Swapping Side Chains on a Minibinder for YlbF

The target is the cell fate regulator YlbF from Eubacteriales, possibly one domain of it: MSSDVFEKARALGRSIVESEEFKEVQKCENAMIGNPDAQALLKKFHELQQAQKEKQKKGQSLTKEEARDFEQVQLKIVENKTIKAFSDAQEKFQNMMNEVMKIIKESGMKAVKE

The starting binder is a helical protein of 93 residues: SEFAEKLDEISDEFDDILQEIENLVDEADEEFKEEAKKIYNFFGINIALYKYYVDELKKGNEEAAADIEFYLGVLEQLAEEVEELKEEVKESN

Modelled complex:
Amino acid sequence: MSSDVFEKARALGRSIVESEEFKEVQKCENAMIGNPDAQALLKKFHELQQAQKEKQKKGQSLTKEEARDFEQVQLKIVENKTIKAFSDAQEKFQNMMNEVMKIIKESGMKAVKE
Amino acid sequence: SEFAEKLDEISDEFDDILQEIENLVDEADEEFKEEAKKIYNFFGINIALYKYYVDELKKGNEEAAADIEFYLGVLEQLAEEVEELKEEVKESN
């Protein structure tokens, strides 16, 4: 019955949010939100993006110095330990989700071939 | 190259979505503000990392292609979550 399919999807959704992978993403996200250095980097990155977009609307380019500042903020984001922990947790969660989708597809493919 | 130009076009699309999320953070009722802010931070980090690895690919680091593919997938999924949030906010008004 199609209602059974939806009930199993809801059970899967509950299992996903109860997984260690999901909980780790939430933990790292909370740590990042509470980290002043991480928040300052993200805020600065967003401000530089908006400034670049505003210059584009006016037909202007970033100066060499502004482009260097943008690149330096990107490097600081990549090197930030709290952001890296979040990115690593996000990767593990996404890998779990990819495996879930792969299992679903493989189960359907077997059923059709058989 | 044309591939790098395509990646830059995708960057511009994600920048527009980030602006939409910022607008939601500013405009949404309190019940949605925390969710919008979390999505904003989540999206912002992934854009920063995506753009970093696009620049690495342009410099000749071919290993960056796997990172780009990963962050692109995350950003596409987050873009769907943004559309869902926008609909929820509209329905609450």

The site lies on the target's helices, where nonpolar residues such as Met32, Leu42, Phe45, Ile77 and Phe86 are joined by polar ones such as His46, Gln49, Lys53 and Gln90. The binder's second helix supplies most of the contact, with help from its first and third.

Every structure and binding outcome here comes from computation, not experiment. Each step makes one swap in the incumbent, the best design so far, and the swap is carried forward only if the result scores above it.

Step 1. Binder Phe70, on the third helix, rests against target Gln90, Glu91 and Gln94. What happens with arginine in place of Phe70?

Prediction: Computed binding is about the same, so phenylalanine stays. Arginine forms salt bridges with target Asp88 and Glu91 but sits near target Lys84, whose like charge may cancel the benefit.

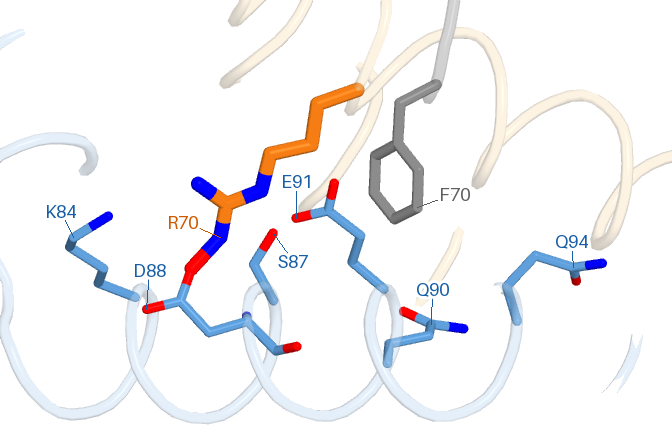
Arginine (orange) in place of binder Phe70 (gray), with target residues including Lys84, Asp88 and Glu91 in blue. Dashes in these pictures mark polar contacts in a single prediction; only those that persist from model to model count as bonds in the text.

Step 2. What about tyrosine in place of binder Phe70, adding a hydroxyl to the ring beside target Gln90, Glu91 and Gln94?

Prediction: The design scores roughly level with the incumbent. Tyrosine still touches target Glu91 and Gln94, and hydrogen bonds to Gln90 and the Glu91 backbone. Those bonds may be worth little more than the bonds to water they replace.

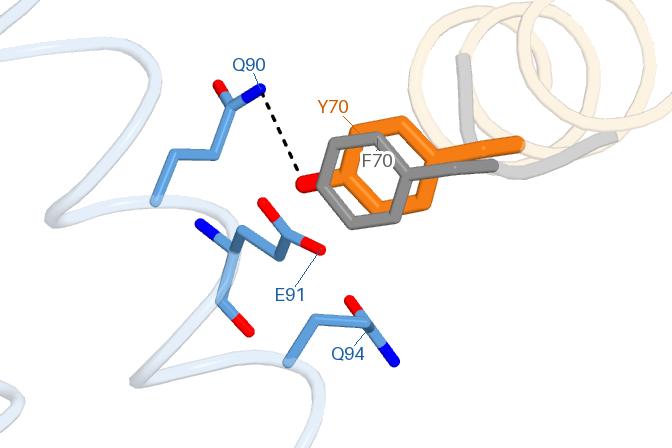
Tyrosine in place of binder Phe70, with target Gln90, Glu91 and Gln94.

Step 3. Binder Lys51, on the second helix, lies against target Phe45. How does arginine in place of Lys51 fare?

Prediction: Predicted affinity increases greatly, and this design becomes the incumbent. Arginine keeps the contact with target Phe45, reaches the target's own Phe70, and hydrogen bonds to target Gln49 and Gln52. Its flat guanidinium group probably suits this mix of rings and amides. The binder's first helix also gains contacts, while binder Tyr71 loses a hydrogen bond to target Ser87.

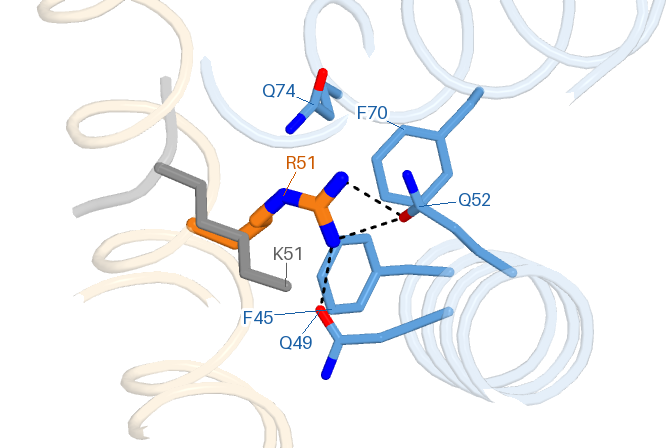
Arginine in place of binder Lys51, with target Phe45, Gln49, Gln52 and Phe70.

Step 4. Binder Asn41, on the second helix, touches target Ile33 and hydrogen bonds to target Gln39. What does histidine in place of Asn41 do?

Prediction: Computed binding goes down. Histidine makes the same contacts as asparagine, so they do not explain the drop.

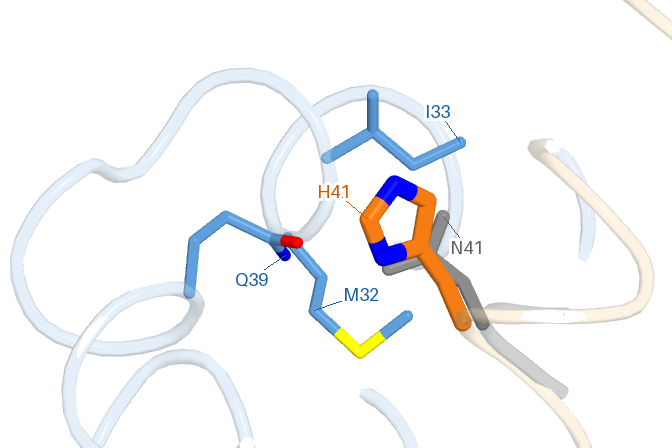
Histidine in place of binder Asn41, with target Met32, Ile33 and Gln39.

Step 5. Binder Arg51 lies against target Phe45 and Phe70 and bonds to Gln49 and Gln52. What follows from alanine in place of Arg51?

Prediction: This variant scores far below the incumbent. Alanine touches only target Phe45, and the likely cost is the loss of the hydrogen bonds and ring contact that require a long side chain.

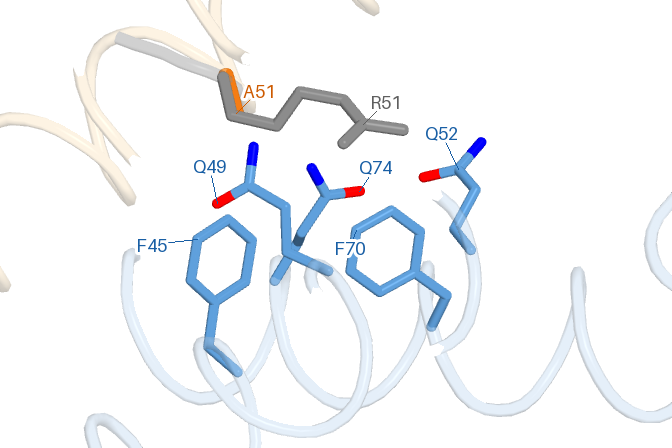
Alanine in place of binder Arg51, with target Phe45, Gln49, Gln52 and Phe70.

Step 6. Binder Phe42, on the second helix, sits against target Val25, Glu29 and Phe86. How does tryptophan in place of Phe42 compare?

Prediction: Predicted affinity decreases. Tryptophan keeps those neighbours, adds target Gln90 and hydrogen bonds to Glu29. The contacts give no clear cause, though the larger ring may fit less comfortably.

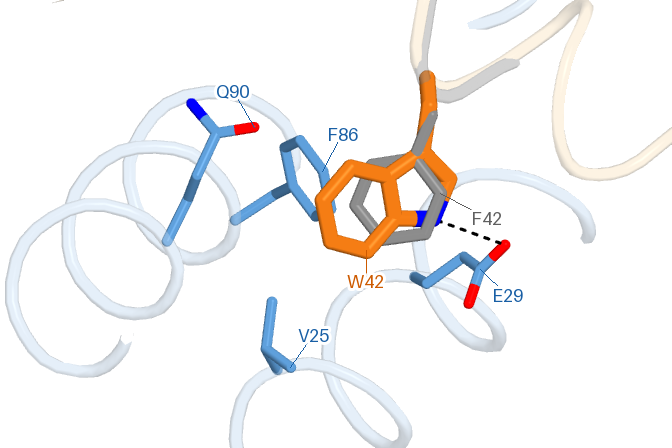
Tryptophan in place of binder Phe42, with target Val25, Glu29, Phe86 and Gln90.

Step 7. Binder Arg51 spans target Phe45, Phe70, Gln49 and Gln52. What is the effect of tyrosine in place of Arg51?

Prediction: Computed binding goes down sharply. Tyrosine meets target Phe45 and hydrogen bonds to Gln49 but misses Gln52 and Phe70, and the first-helix contacts that came with arginine disappear. A rigid ring with a single hydroxyl apparently cannot cover the same ground.

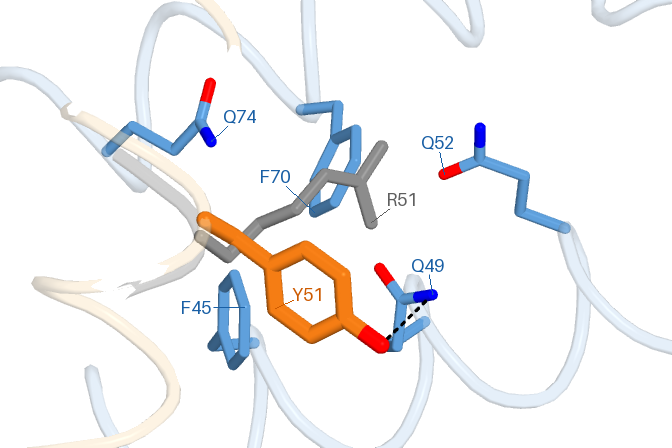
Tyrosine in place of binder Arg51, with target Phe45, Gln49, Gln52 and Phe70.

Step 8. Binder Asn41 contacts target Ile33 and bonds to Gln39. What comes of tryptophan in place of Asn41?

Prediction: The swap scores below the incumbent. Tryptophan leans on target Ile33, Gln39 and Leu42 without the hydrogen bond. Binder Ser11 and Arg51 also lose their bonds to target Gln49, which suggests that the bulk nudges the rest of the interface.

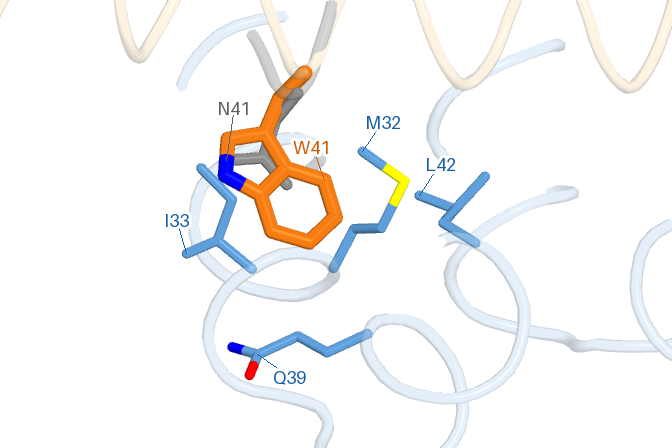
Tryptophan in place of binder Asn41, with target Ile33, Gln39 and Leu42.

Step 9. Binder Leu18, on the first helix, rests on target His46. What happens with lysine in place of Leu18?

Prediction: There is a large decrease in predicted affinity. The binder settles in a different pose, with the lysine hydrogen bonding to target Gln90. A charged side chain may be a poor substitute for leucine's nonpolar contact with the histidine ring.

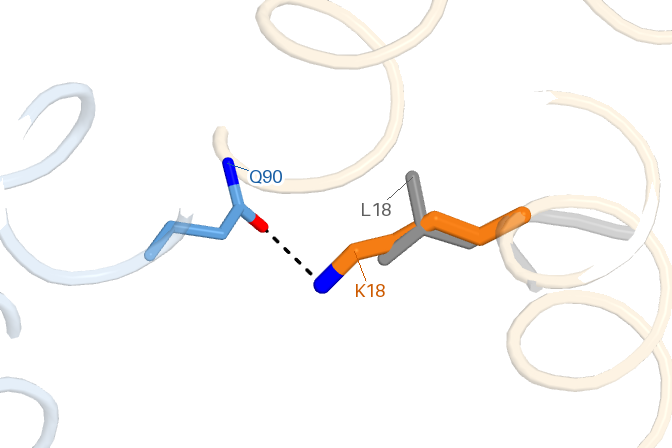
Lysine in place of binder Leu18, with target Gln90 and the old binder laid onto the new pose.

Step 10. Binder Asn46, on the second helix, hydrogen bonds to target Gln90. How does alanine in place of Asn46 fare?

Prediction: It scores far below the incumbent. Alanine has no lasting contact with the target, and several other contacts rearrange. The missing bond between the two amides is the likely cause.

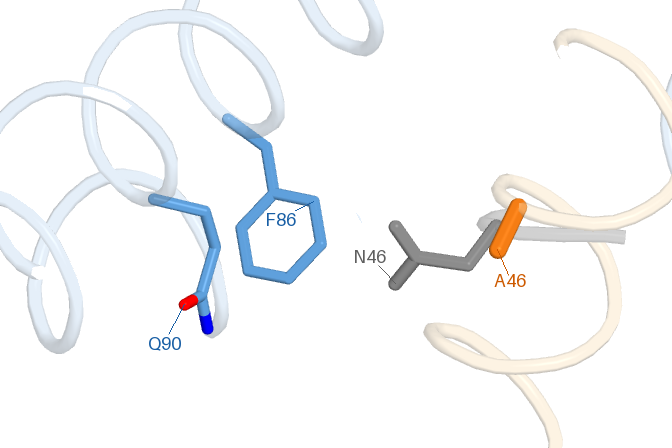
Alanine in place of binder Asn46, with target Phe86 and Gln90.

Step 11. Binder Ile45, on the second helix, nestles among target Met32, Leu42, Ile83 and Phe86. What does valine in place of Ile45 do?

Prediction: Computed binding goes up, and Val45 joins Arg51 in the incumbent. Valine gives up target Ile83 but keeps the other neighbours, while binder Tyr52 gains contact with target Gln74. The smaller side chain may let the helix seat more comfortably.

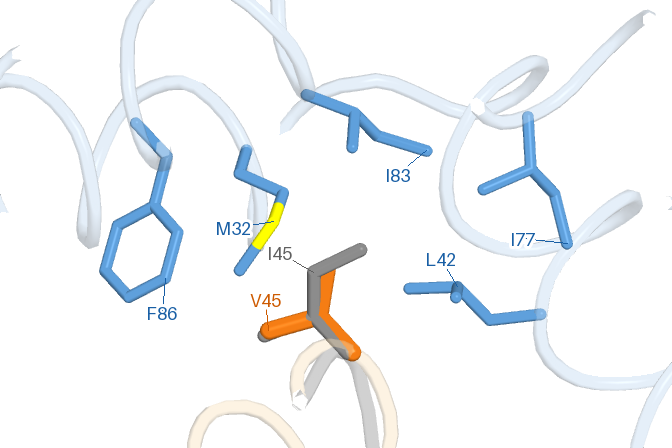
Valine in place of binder Ile45, with target Met32, Leu42, Ile83 and Phe86.

Step 12. Binder Ala48, on the second helix, touches target Phe45 and Ile77. What about serine in place of Ala48?

Prediction: Predicted affinity decreases. Serine touches the same residues, but probably pays to bury its hydroxyl against nonpolar groups that offer no hydrogen bond in return.

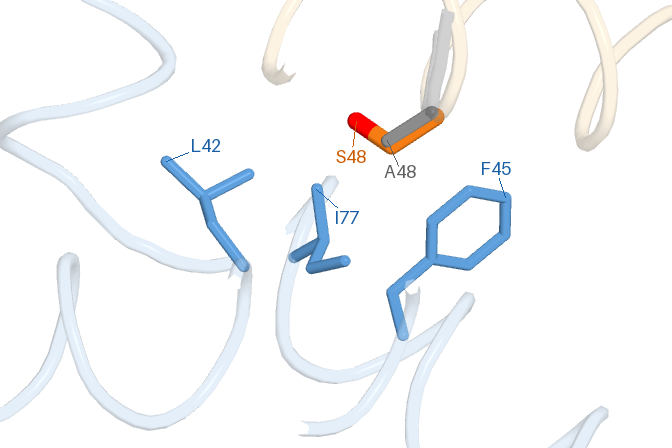
Serine in place of binder Ala48, with target Leu42, Phe45 and Ile77.

Step 13. Binder Asn41 still touches target Ile33 and bonds to Gln39. With Val45 now in the binder, how does histidine in place of Asn41 compare?

Prediction: Computed binding is essentially unchanged, and asparagine stays. Histidine keeps target Ile33 but loses the bond to Gln39. In step 4 it kept that bond and scored lower, so the bond seems not to decide the outcome, and the effect of this swap may depend on its surroundings.

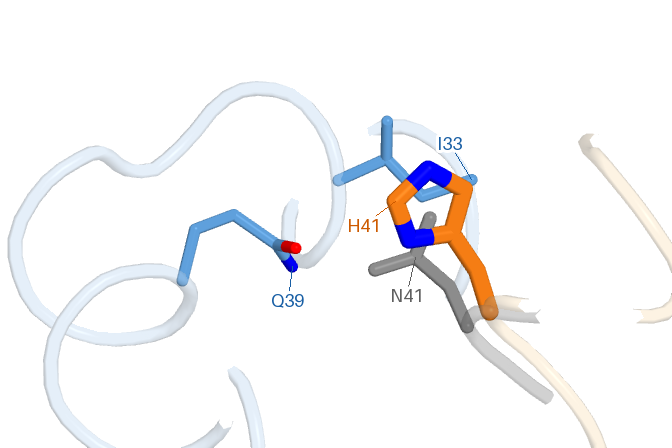
Histidine in place of binder Asn41, with target Ile33 and Gln39.

Step 14. Binder Leu18 lies against target His46. What follows from serine in place of Leu18?

Prediction: The design scores far below the incumbent. Serine makes no stable target contact, presumably because it is too short. Farther away, binder Phe42 leaves target Val25, and binder Arg51 loses its bond to target Gln49.

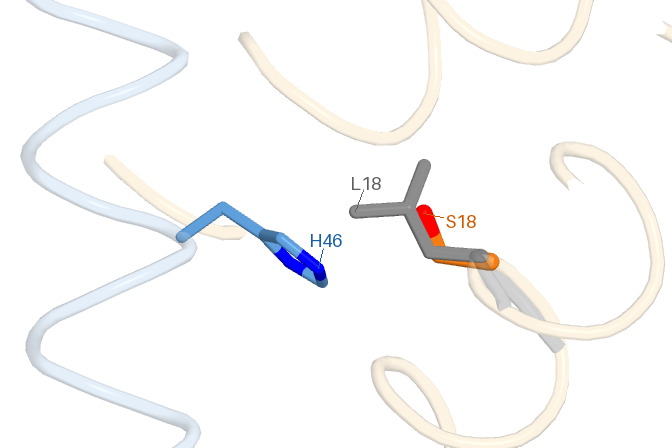
Serine in place of binder Leu18, with target His46.

Step 15. The methyl group of binder Ala48 meets target Phe45 and Ile77. What happens with phenylalanine in place of Ala48?

Prediction: Predicted affinity decreases steeply. The binder can no longer be placed reliably on the target, so no new contacts can be described. Most likely there is no room for a ring here.

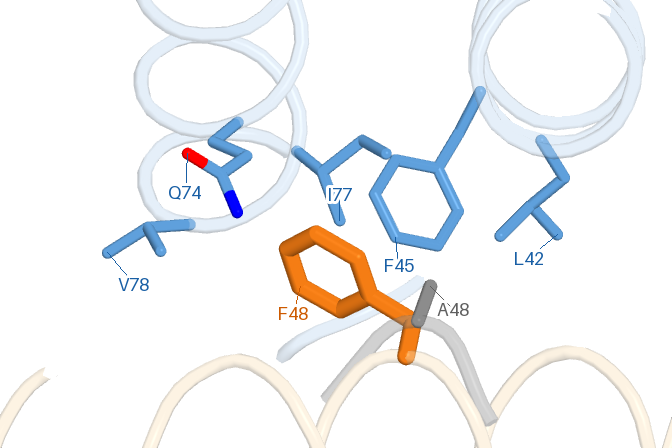
Phenylalanine in place of binder Ala48, with target Leu42, Phe45, Gln74, Ile77 and Val78.

Step 16. Binder Arg51 touches target Phe45 and Phe70 and bonds to Gln49 and Gln52. What does lysine in place of Arg51 do alongside binder Val45?

Prediction: Computed binding goes down a long way. Lysine touches target Phe45 and Gln49 but makes none of arginine's hydrogen bonds. Since both are positive, arginine's advantage probably lies in its shape and donor groups.

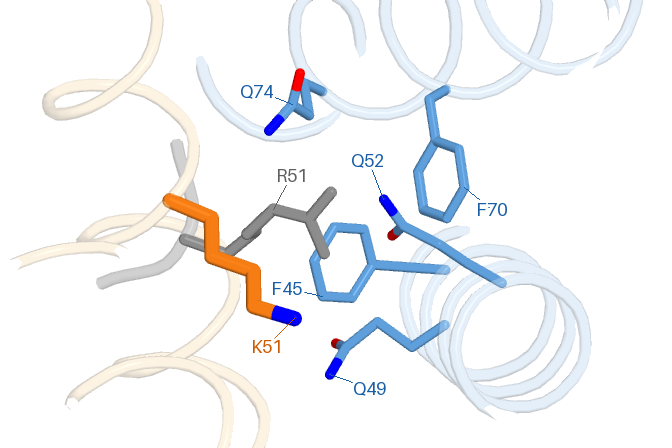
Lysine in place of binder Arg51, with target Phe45, Gln49, Gln52 and Phe70.

Step 17. Binder Asn46 hydrogen bonds to target Gln90. How does leucine in place of Asn46, similar in size but nonpolar, fare?

Prediction: It scores far below the incumbent. Leucine finds no steady partner, and binder Phe42, Tyr52 and Phe70 each lose some contact. Together with the alanine result, this suggests that the position needs its polar amide.

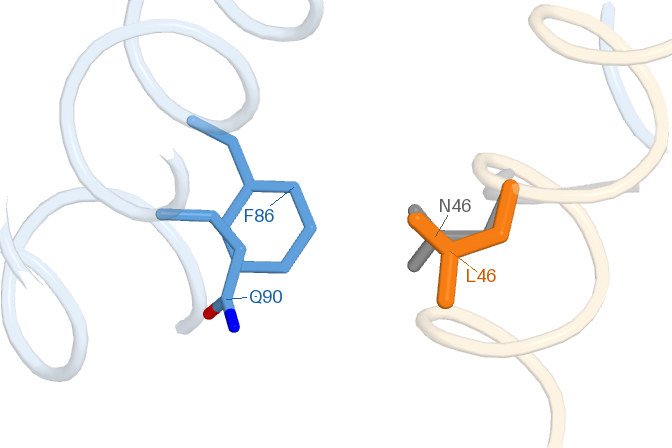
Leucine in place of binder Asn46, with target Phe86 and Gln90.

Step 18. Binder Leu18 meets target His46 from within the first helix. What is the effect of proline in place of Leu18?

Prediction: Predicted affinity decreases greatly. Proline only grazes target His46, and binder Arg51 loses its bond to target Gln49. As with lysine and serine, losing leucine's contact is the likely cost, and proline may also distort the helix.

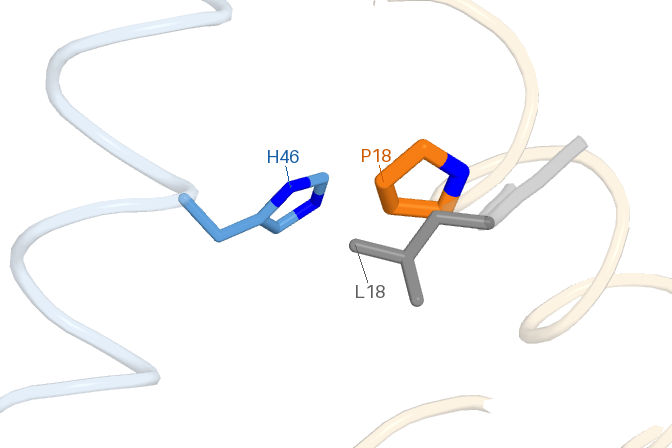
Proline in place of binder Leu18, with target His46.

The best design overall carries arginine in place of Lys51 and valine in place of Ile45. It scores far above the start, and its interface is modelled with confidence. Its sequence is: SEFAEKLDEISDEFDDILQEIENLVDEADEEFKEEAKKIYNFFGVNIALYRYYVDELKKGNEEAAADIEFYLGVLEQLAEEVEELKEEVKESN

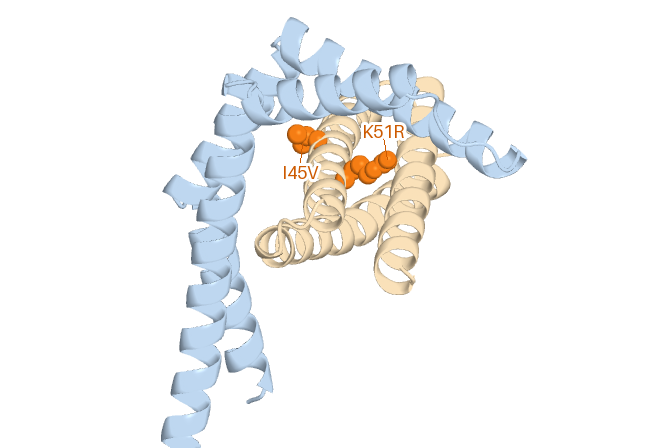
The whole final complex, with the target pale blue, the binder pale orange, and binder Val45 and Arg51 as orange spheres.

Against this target, the predictions favor a binder whose second helix carries the interface. Position 51 does best with arginine, which lies against target Phe45 and Phe70 while bonding to Gln49 and Gln52; lysine, tyrosine and alanine all score far below it. Position 46 favors asparagine, paired with target Gln90, over alanine or leucine. On the first helix, position 18 favors leucine against target His46, with lysine, serine and proline all to be avoided.

On the target's nonpolar surface, the predictions favor a close fit over extra bulk. Binder position 45 prefers valine to isoleucine among target Met32, Leu42 and Phe86, and binder position 42 prefers phenylalanine to tryptophan. Facing target Phe45 and Ile77, binder position 48 does best small and nonpolar, as alanine.

Binder position 70 is more tolerant, accepting arginine or tyrosine with little change, while at position 41 nothing tried scores above asparagine. Avoid judging a swap by added contacts alone: tryptophan at binder position 41 or 42 touches more of the target, yet computed binding goes down.